# Mutants of a minibinder against a bacterial YdhR family protein

Target, a bacterial YdhR family protein: MRAILVLWNLSSGSNATFEQLRDYLRNESIARFSAMPGLRQKTWISNPETGLWGAMYLFETAEQARELASHICTGRVAQLTGLVPATIEQFDVEAVTEGQHAGTGLLTIGLAR

Starting binder: GIVRITDIIMTQKDGIVTITFKLADAAPDAKPIEIKAKLLKIESIAKDDGIPHLARLDFETIDGRNIAIIDTKDGKIYLEEN

In silico complex, binder last:
């Protein structure tokens, strides 16, 4: 299992807003990545105070992670922001656990807040 | 010209994009090629499927050449130099 972290820095000269990125997330991105073969989990993350938008991906194989990395810079976030990522970094997954609250959570599609 | 490339990574720092890739016909142990450039424009040619299969990124290299990275709907990626 291979993790990949992708982050855009909107402060690098993008007019895109976090609301536009959340609209893409809500209306298109969740459904598309939910259907992606080999993707075990995607967590979308942001820090508006520092201008960061991105995601952590968990793929079944390193080949699937490399395939994502080859196409992420031509993706919808790149098109919306006019930027390529500030960060693309891959990791071997050493372990995964769920906290004692597992089984009570529902995925909050679109918005975790 | 136009050549097919693989293993493309593009990251941006301080207004400069570092592009690394291999030629599609390169030996398995070939060293990646690196280009530094300024991103001029991103265009989508196709709508919609969550992974863009048609897009064009236009660059000006730091030594003044114009290049493009083209992602196609069959998943093949090309480098074009004008």
């Amino acid at each position: 299992m291979r993790a990949i972290l992708v982050l855009w820095n909107l402060s690098s000269g993008s007019n895109a807003t976090f609301e536009q990125l959340r609209d893409y997330l809500r209306n298109e991105s969740i459904a598309r990545f939910s259907a992606m073969p080999g993707l075990r989990q995607k967590t979308w993350i942001s820090n508006p105070e520092t201008g960061l938008w991105g995601a952590m991906y968990l793929f079944e194989t390193a080949e699937q992670a490399r395939e994502l990395a080859s196409h992420i810079c031509t993706g919808r976030v790149a098109q919306l922001t006019g930027l390529v990522p500030a960060t693309i970094e891959q990791f071997d997954v050493e372990a995964v656990t769920e906290g004692q609250h597992a089984g009570t959570g529902l995925l909050t599609i679109g918005l975790a807040r | 010209g136009i050549v097919r490339i693989t293993d493309i990574i593009m990251t941006q720092k301080d207004g400069i994009v570092t592009i690394t890739f291999k030629l599609a016909d390169a030996a398995p142990d070939a060293k990646p090629i690196e280009i530094k450039a300024k991103l001029l424009k991103i265009e989508s040619i196709a709508k919609d499927d969550g992974i863009p299969h048609l897009a064009r990124l236009d660059f000006e290299t730091i030594d003044g050449r114009n290049i493009a990275i083209i992602d196609t709907k069959d998943g093949k990626i090309y480098l074009e130099e004008n």

All structures and effects on binding described here were inferred by computation, and none was observed experimentally.

## Isoleucine 9 to valine, aspartate 49 to tyrosine, glycine 50 to alanine

In the starting binder, the first template, Ile9 lay against target Ile88, while loop residues Asp49 and Gly50 grazed target Arg32. The mutant was predicted to bind far worse. It could not be placed reliably on the target, leaving no contacts to explain why.

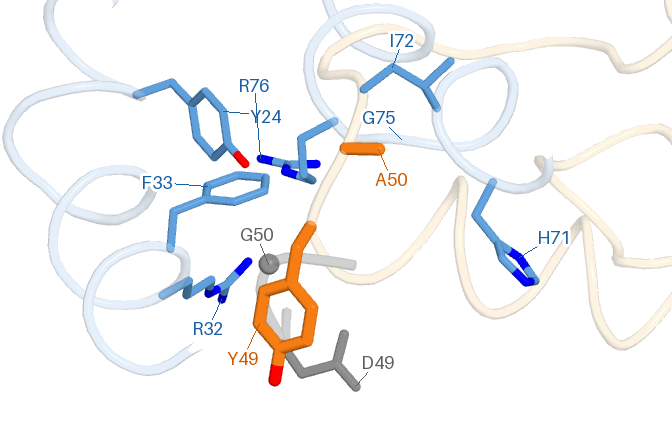
Aspartate 49 to tyrosine and glycine 50 to alanine on the template's pose near target Arg32, with old side chains gray, new ones orange and target residues blue. In every panel, a dashed line is a polar contact in that particular model; the discussion ignores those that don't recur across predictions.

## Isoleucine 8 to valine, isoleucine 45 to aspartate

Of these loop residues, Ile8 brushed target Ala69 and Ser70, and Ile45 had no steady partner. Predicted affinity rose, and this mutant became the template. Val8 kept the same light contacts, Asp45 grazed target Gln79, and binder Ser44 gained hydrogen bonds to target Thr74 and Gln79, suggesting a better-seated strand.

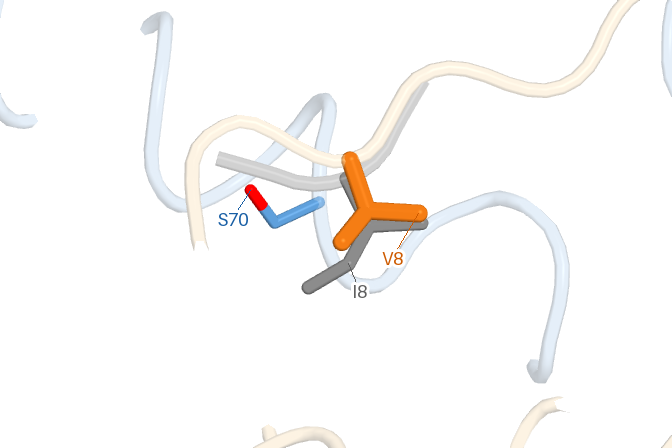
Isoleucine 8 to valine, beside target Ser70.

## Isoleucine 9 to tyrosine, leucine 57 to tyrosine

On the binder's strands, Ile9 met target Ala69 and Ile88, and Leu57 met target Thr74. The modelled interaction got much weaker. Both tyrosines made hydrogen bonds, but others to target Arg76 and Gln79 disappeared, perhaps because the rings displaced the binder.

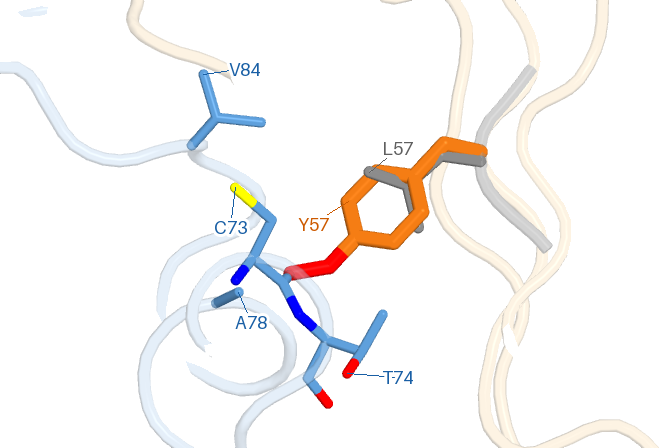
Leucine 57 to tyrosine, near target Cys73 and Thr74.

## Methionine 10 to isoleucine, glycine 75 to tyrosine

Binder Met10 rested on target Cys73 and Val84, and binder Gly75 skimmed target His71. Predicted affinity was essentially unchanged, so the template stayed. Ile10, also hydrophobic, kept both partners, while Tyr75 only brushed the surface.

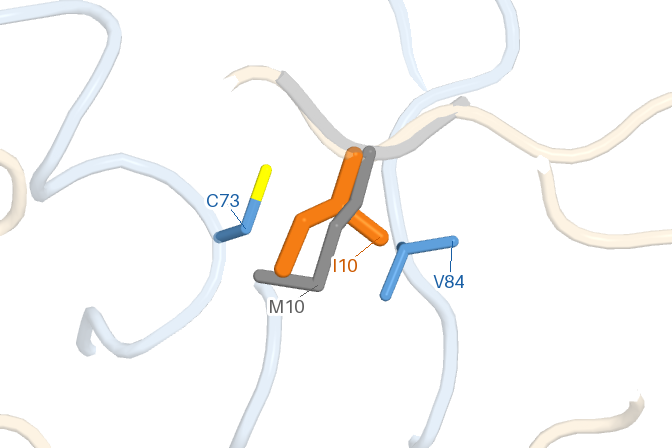
Methionine 10 to isoleucine, with target Cys73 and Val84.

## Glycine 50 to methionine, alanine 68 to serine, isoleucine 77 to phenylalanine

Gly50 hovered near target Met36 and Leu68, binder Ala68 had no lasting contact, and Ile77 lay on target Ser70 and His71. This mutant was predicted to bind better and became the template. Met50 nestled against target Met36, Phe59, Glu67 and Leu68, Ser68 stayed clear, and Phe77 kept the old partners. Filling that largely hydrophobic patch probably helped, though no mutation was tested alone.

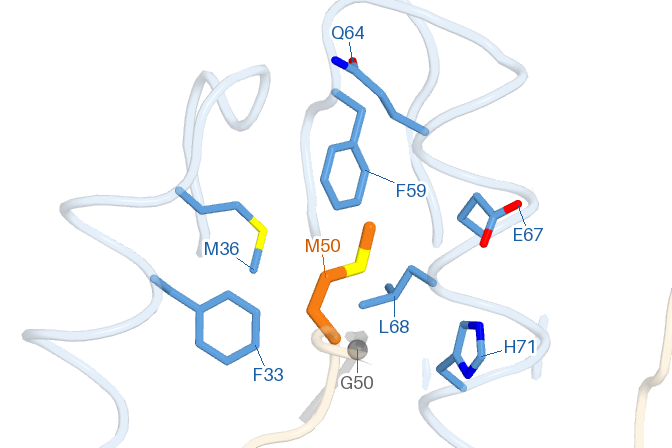
Glycine 50 to methionine, among target Met36, Phe59 and Leu68.

## Aspartate 7 to asparagine, methionine 50 to glycine, alanine 55 to glycine

Asp7 grazed target Ser70, Met50 occupied the hydrophobic patch, and Ala55 touched target Thr74. Predicted affinity fell. Asn7 had no steady partner and both glycines made only faint contact, so lost packing was the likely cost.

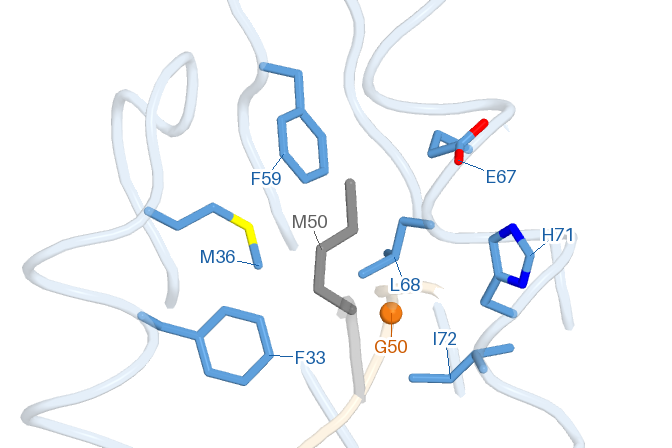
Methionine 50 to glycine, near target Met36 and Leu68.

## Valine 17 to lysine, aspartate 49 to valine

Strand residue Val17 leaned on target Val84. Asp49 now sat against target Phe33 and Ile72, hydrogen bonding to target Tyr24 and the backbone of Arg76 and Val77. Modelled binding weakened sharply. No reliable complex emerged, plausibly because valine could not accept those bonds and lysine brought charge to a hydrophobic contact.

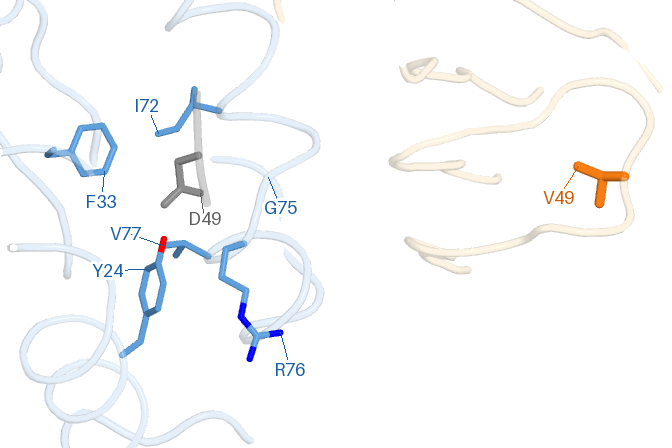
Aspartate 49 to valine on the template's pose, near target Tyr24 and Arg76.

## Isoleucine 9 to valine, aspartate 48 to threonine, phenylalanine 77 to valine

Ile9 touched target Ala69, loop residue Asp48 formed a salt bridge with target Arg32, and Phe77 covered target Ser70 and His71. The mutant was predicted to bind worse. Val9 shifted to target Ile88, Thr48 kept only a backbone bond to target Arg76, and binder Val77 hardly reached His71. Either of the last two losses could have been responsible.

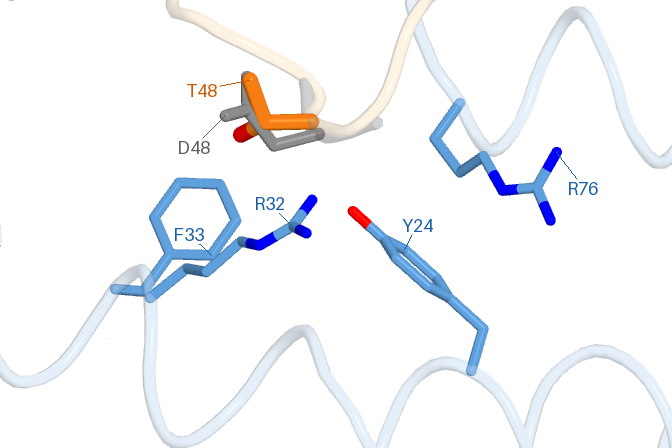
Aspartate 48 to threonine, with target Arg32 and Arg76.

## Glutamine 12 to alanine, aspartate 45 to leucine

Gln12 shared a backbone hydrogen bond with target Pro85, and Asp45 brushed target Gln79. Predicted affinity held about level, and the template was retained. Ala12 kept the bond, which needed no particular side chain, and Leu45 found no partner.

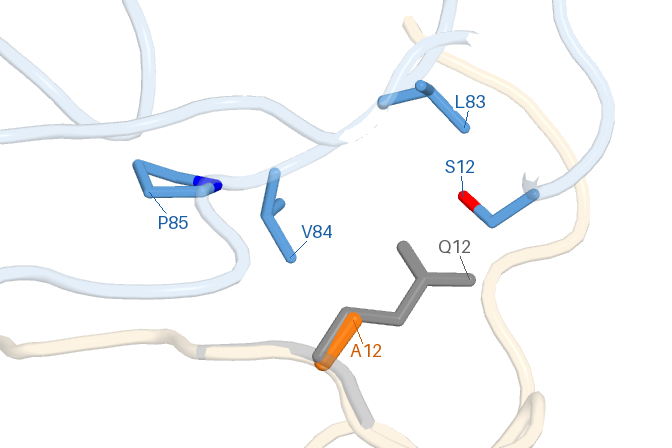
Glutamine 12 to alanine, beside target Val84 and Pro85.

## Aspartate 48 to methionine, methionine 50 to serine, alanine 55 to leucine

Asp48 paired with target Arg32, Met50 filled the hydrophobic patch, and Ala55 met target Thr74. The modelled interaction became far weaker. Met48 and Ser50 made no steady contact, while Leu55 reached target Thr74 and Gln79. The loop seemed to have let go, through lost anchors, crowding by leucine, or both.

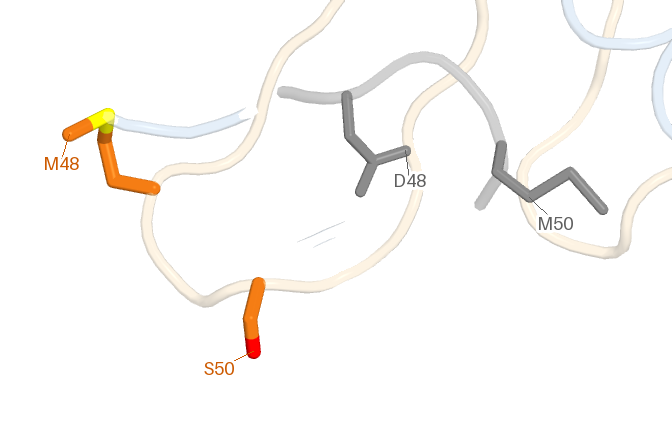
Methionine 50 to serine and aspartate 48 to methionine, with the template laid onto the mutant's pose.

## Alanine 46 to tyrosine, aspartate 49 to phenylalanine, glycine 75 to asparagine

Ala46 lay on target Gly75, Asp49 held its hydrogen bonds, and the binder's own Gly75 skimmed target His71. Predicted affinity dropped. Both new rings packed against target Arg32, and Asn75 bonded to His71, but these gains apparently did not replace the aspartate's polar network.

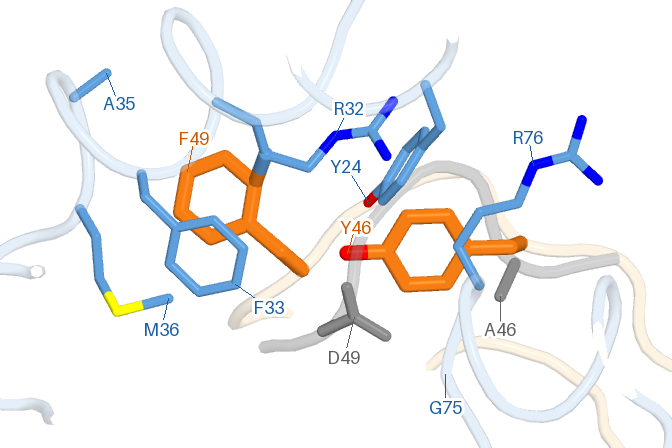
Aspartate 49 to phenylalanine and alanine 46 to tyrosine in the mutant's pose, near target Arg32 and Arg76.

## Methionine 10 to tyrosine, threonine 11 to methionine, isoleucine 42 to tryptophan

Among these strand residues, Met10 touched target Cys73 and Val84, Thr11 target Ile88, and Ile42 target Ala78, Gly82 and Leu83. The mutant was predicted to bind much worse. Tyr10 lost Val84, Met11 scarcely reached Ile88, and Trp42 traded Leu83 for target Thr74 and Gln79. The larger side chains probably fitted this surface poorly.

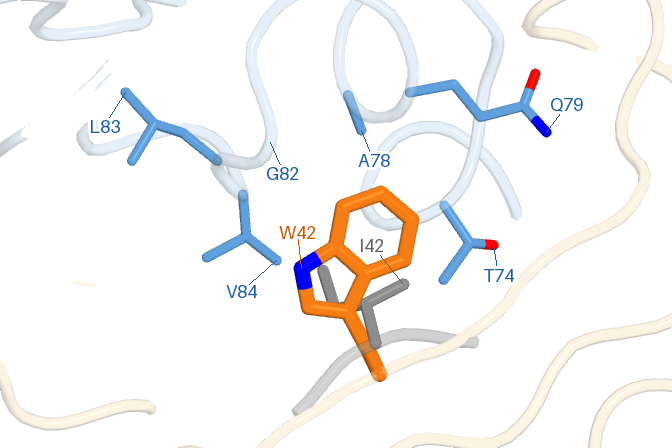
Isoleucine 42 to tryptophan in the mutant's pose, near target Ala78 and Gln79.

## Aspartate 45 to glutamate, aspartate 48 to leucine

Asp45 grazed target Gln79, and Asp48 made the salt bridge to target Arg32. The modelled interaction got stronger, making this the template. Glu45 remained peripheral, Leu48 packed against target Glu28 and Arg32, and binder Asp49 gained a backbone bond to Arg32. Packing along those side chains' nonpolar stems may have outweighed the lost charge pair.

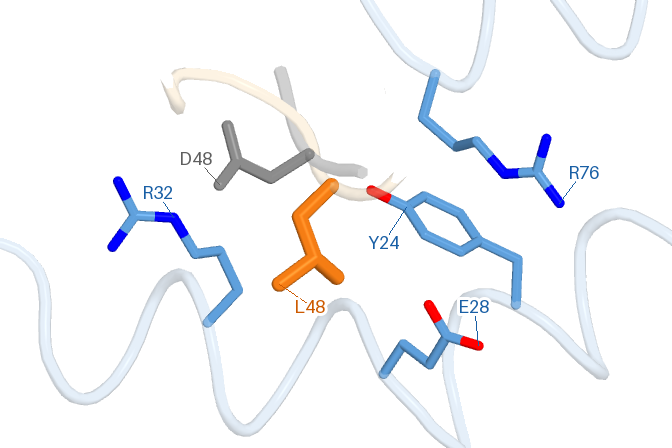
Aspartate 48 to leucine, with target Glu28 and Arg32.

## Leucine 39 to isoleucine, lysine 47 to arginine, phenylalanine 77 to asparagine

Leu39 lightly touched target Gly82 through Val84, Lys47 brushed target Tyr24 and Arg76, and Phe77 covered target Ser70 and His71. Predicted affinity fell steeply. Ile39 packed more closely, but Arg47 had no partner and Asn77 made only slight contact. Losing the ring's packing was a likely contributor.

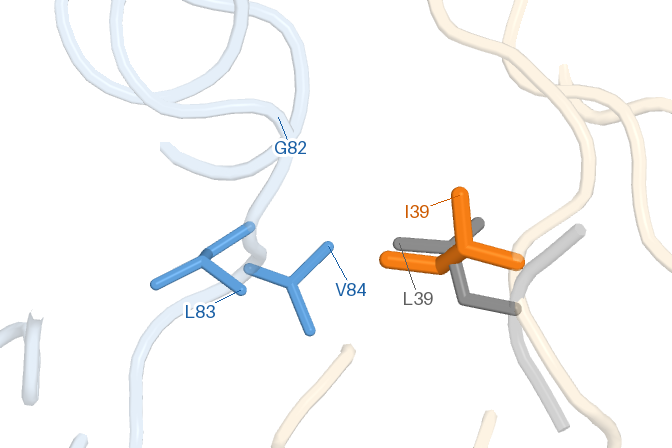
Leucine 39 to isoleucine, beside target Leu83 and Val84.

## Isoleucine 42 to leucine, serine 44 to asparagine

Ile42 sat on target Ala78, Gly82 and Leu83, and Ser44, on the same strand, bonded to target Thr74 and Gln79. The mutant was predicted to bind far worse. Leu42 lost Gly82 and Leu83, and Asn44 lost both hydrogen bonds, suggesting that exact shape mattered here even when chemistry was conserved.

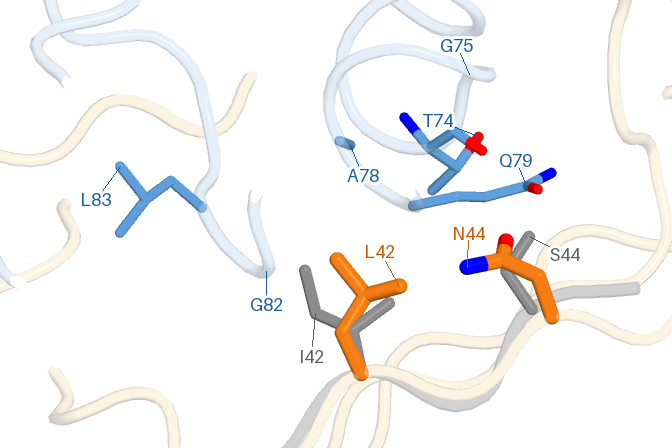
Isoleucine 42 to leucine and serine 44 to asparagine, near target Ala78 and Gln79.

## Lysine 47 to arginine, leucine 48 to tyrosine, aspartate 71 to alanine

Lys47 skimmed target Tyr24 and Arg76, Leu48 lay on target Glu28 and Arg32, and strand residue Asp71 hydrogen bonded to target His71 and Thr74. Modelled binding weakened. Arg47 stayed peripheral and Tyr48 added a bond to Arg32, but Ala71 lost both of the aspartate's bonds, possibly the greater effect.

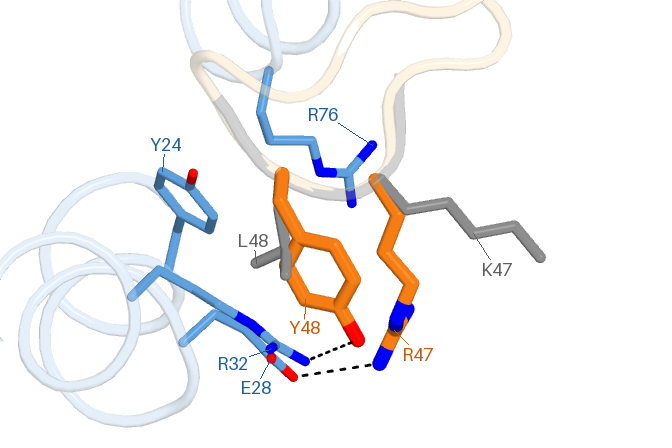
Leucine 48 to tyrosine and lysine 47 to arginine, with target Glu28 and Arg32.

## Glutamate 45 to asparagine, aspartate 49 to asparagine, phenylalanine 77 to aspartate

Glu45 grazed target Gln79, Asp49 bonded to target Tyr24, Arg32 and Arg76, and Phe77 rested on target Ser70 and His71. Predicted affinity fell a long way. None of the new residues made firm contact. Asparagine's similar shape hinted that charge mattered at position 49, although the loss of Phe77 clouded that reading.

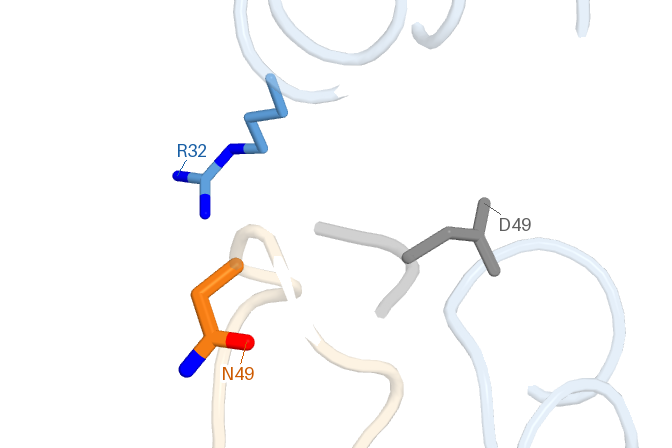
Aspartate 49 to asparagine in the mutant's pose, near target Arg32.

## Valine 17 to tryptophan, aspartate 49 to glutamine

Val17 met target Val84, and Asp49 was tucked among target Tyr24, Phe33, Ile72 and Arg76. The modelled interaction got much weaker. There was no dependable placement, so I could only suspect that one or both replacements were too large.

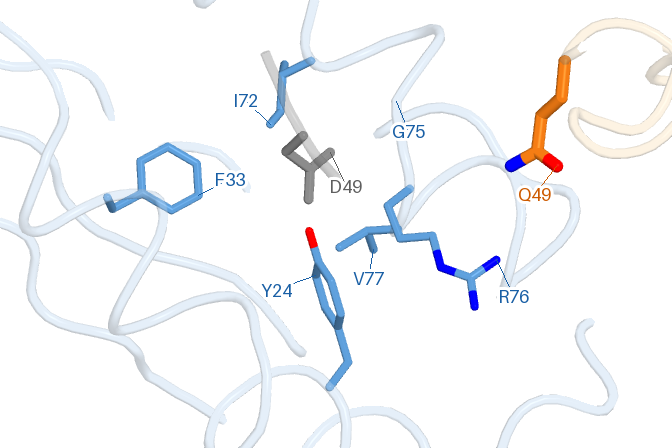
Aspartate 49 to glutamine on the template's pose, near target Tyr24 and Phe33.

## Serine 44 to arginine, leucine 48 to glutamate

Ser44 bonded to target Thr74 and Gln79, and Leu48 leaned on target Glu28 and Arg32. The mutant was predicted to bind worse. Arg44 kept the Thr74 bond but came close to target Arg76, and Glu48 had no steady partner. Repulsion between the arginines and lost packing could both have contributed.

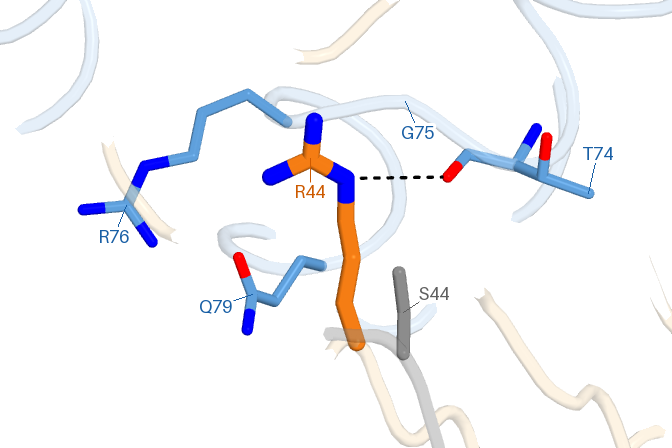
Serine 44 to arginine, with target Thr74, Arg76 and Gln79.

## The final design and what the target wants

The best design came from aspartate 45 to glutamate with aspartate 48 to leucine, and also carried Val8, Met50, Ser68 and Phe77. Its interface was modelled confidently, and it was predicted to bind far better than the start.

Final binder: GIVRITDVIMTQKDGIVTITFKLADAAPDAKPIEIKAKLLKIESEAKLDMIPHLARLDFETIDGRNISIIDTKDGKFYLEEN

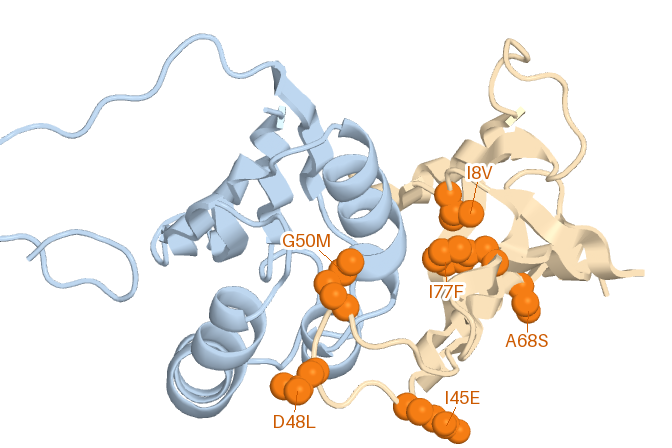
The final complex, with the target pale blue, the binder pale orange and side chains that differ from the start as orange spheres.

Because mutations came in groups, each preference remained an inference. The predictions favored a binder loop with aspartate at 49, hydrogen bonded to target Tyr24 and the Arg76 backbone, between two hydrophobic residues: leucine at 48 along target Glu28 and Arg32, and methionine at 50 against target Phe33, Met36, Leu68 and Ile72.

On the binder's strands, they favored isoleucine at 42, a small serine at 44, a hydrogen-bonding aspartate at 71, and a sizeable hydrophobic side chain at 77 over target Ser70 and His71. Moderate hydrophobic residues suited positions 10, 17 and 57, while 12 and 45 seemed tolerant. The predictions went against mutants that replaced Asp49, shrank 50 or 77, put large rings at 42 or 57, or brought positive charge from position 44 toward target Arg76.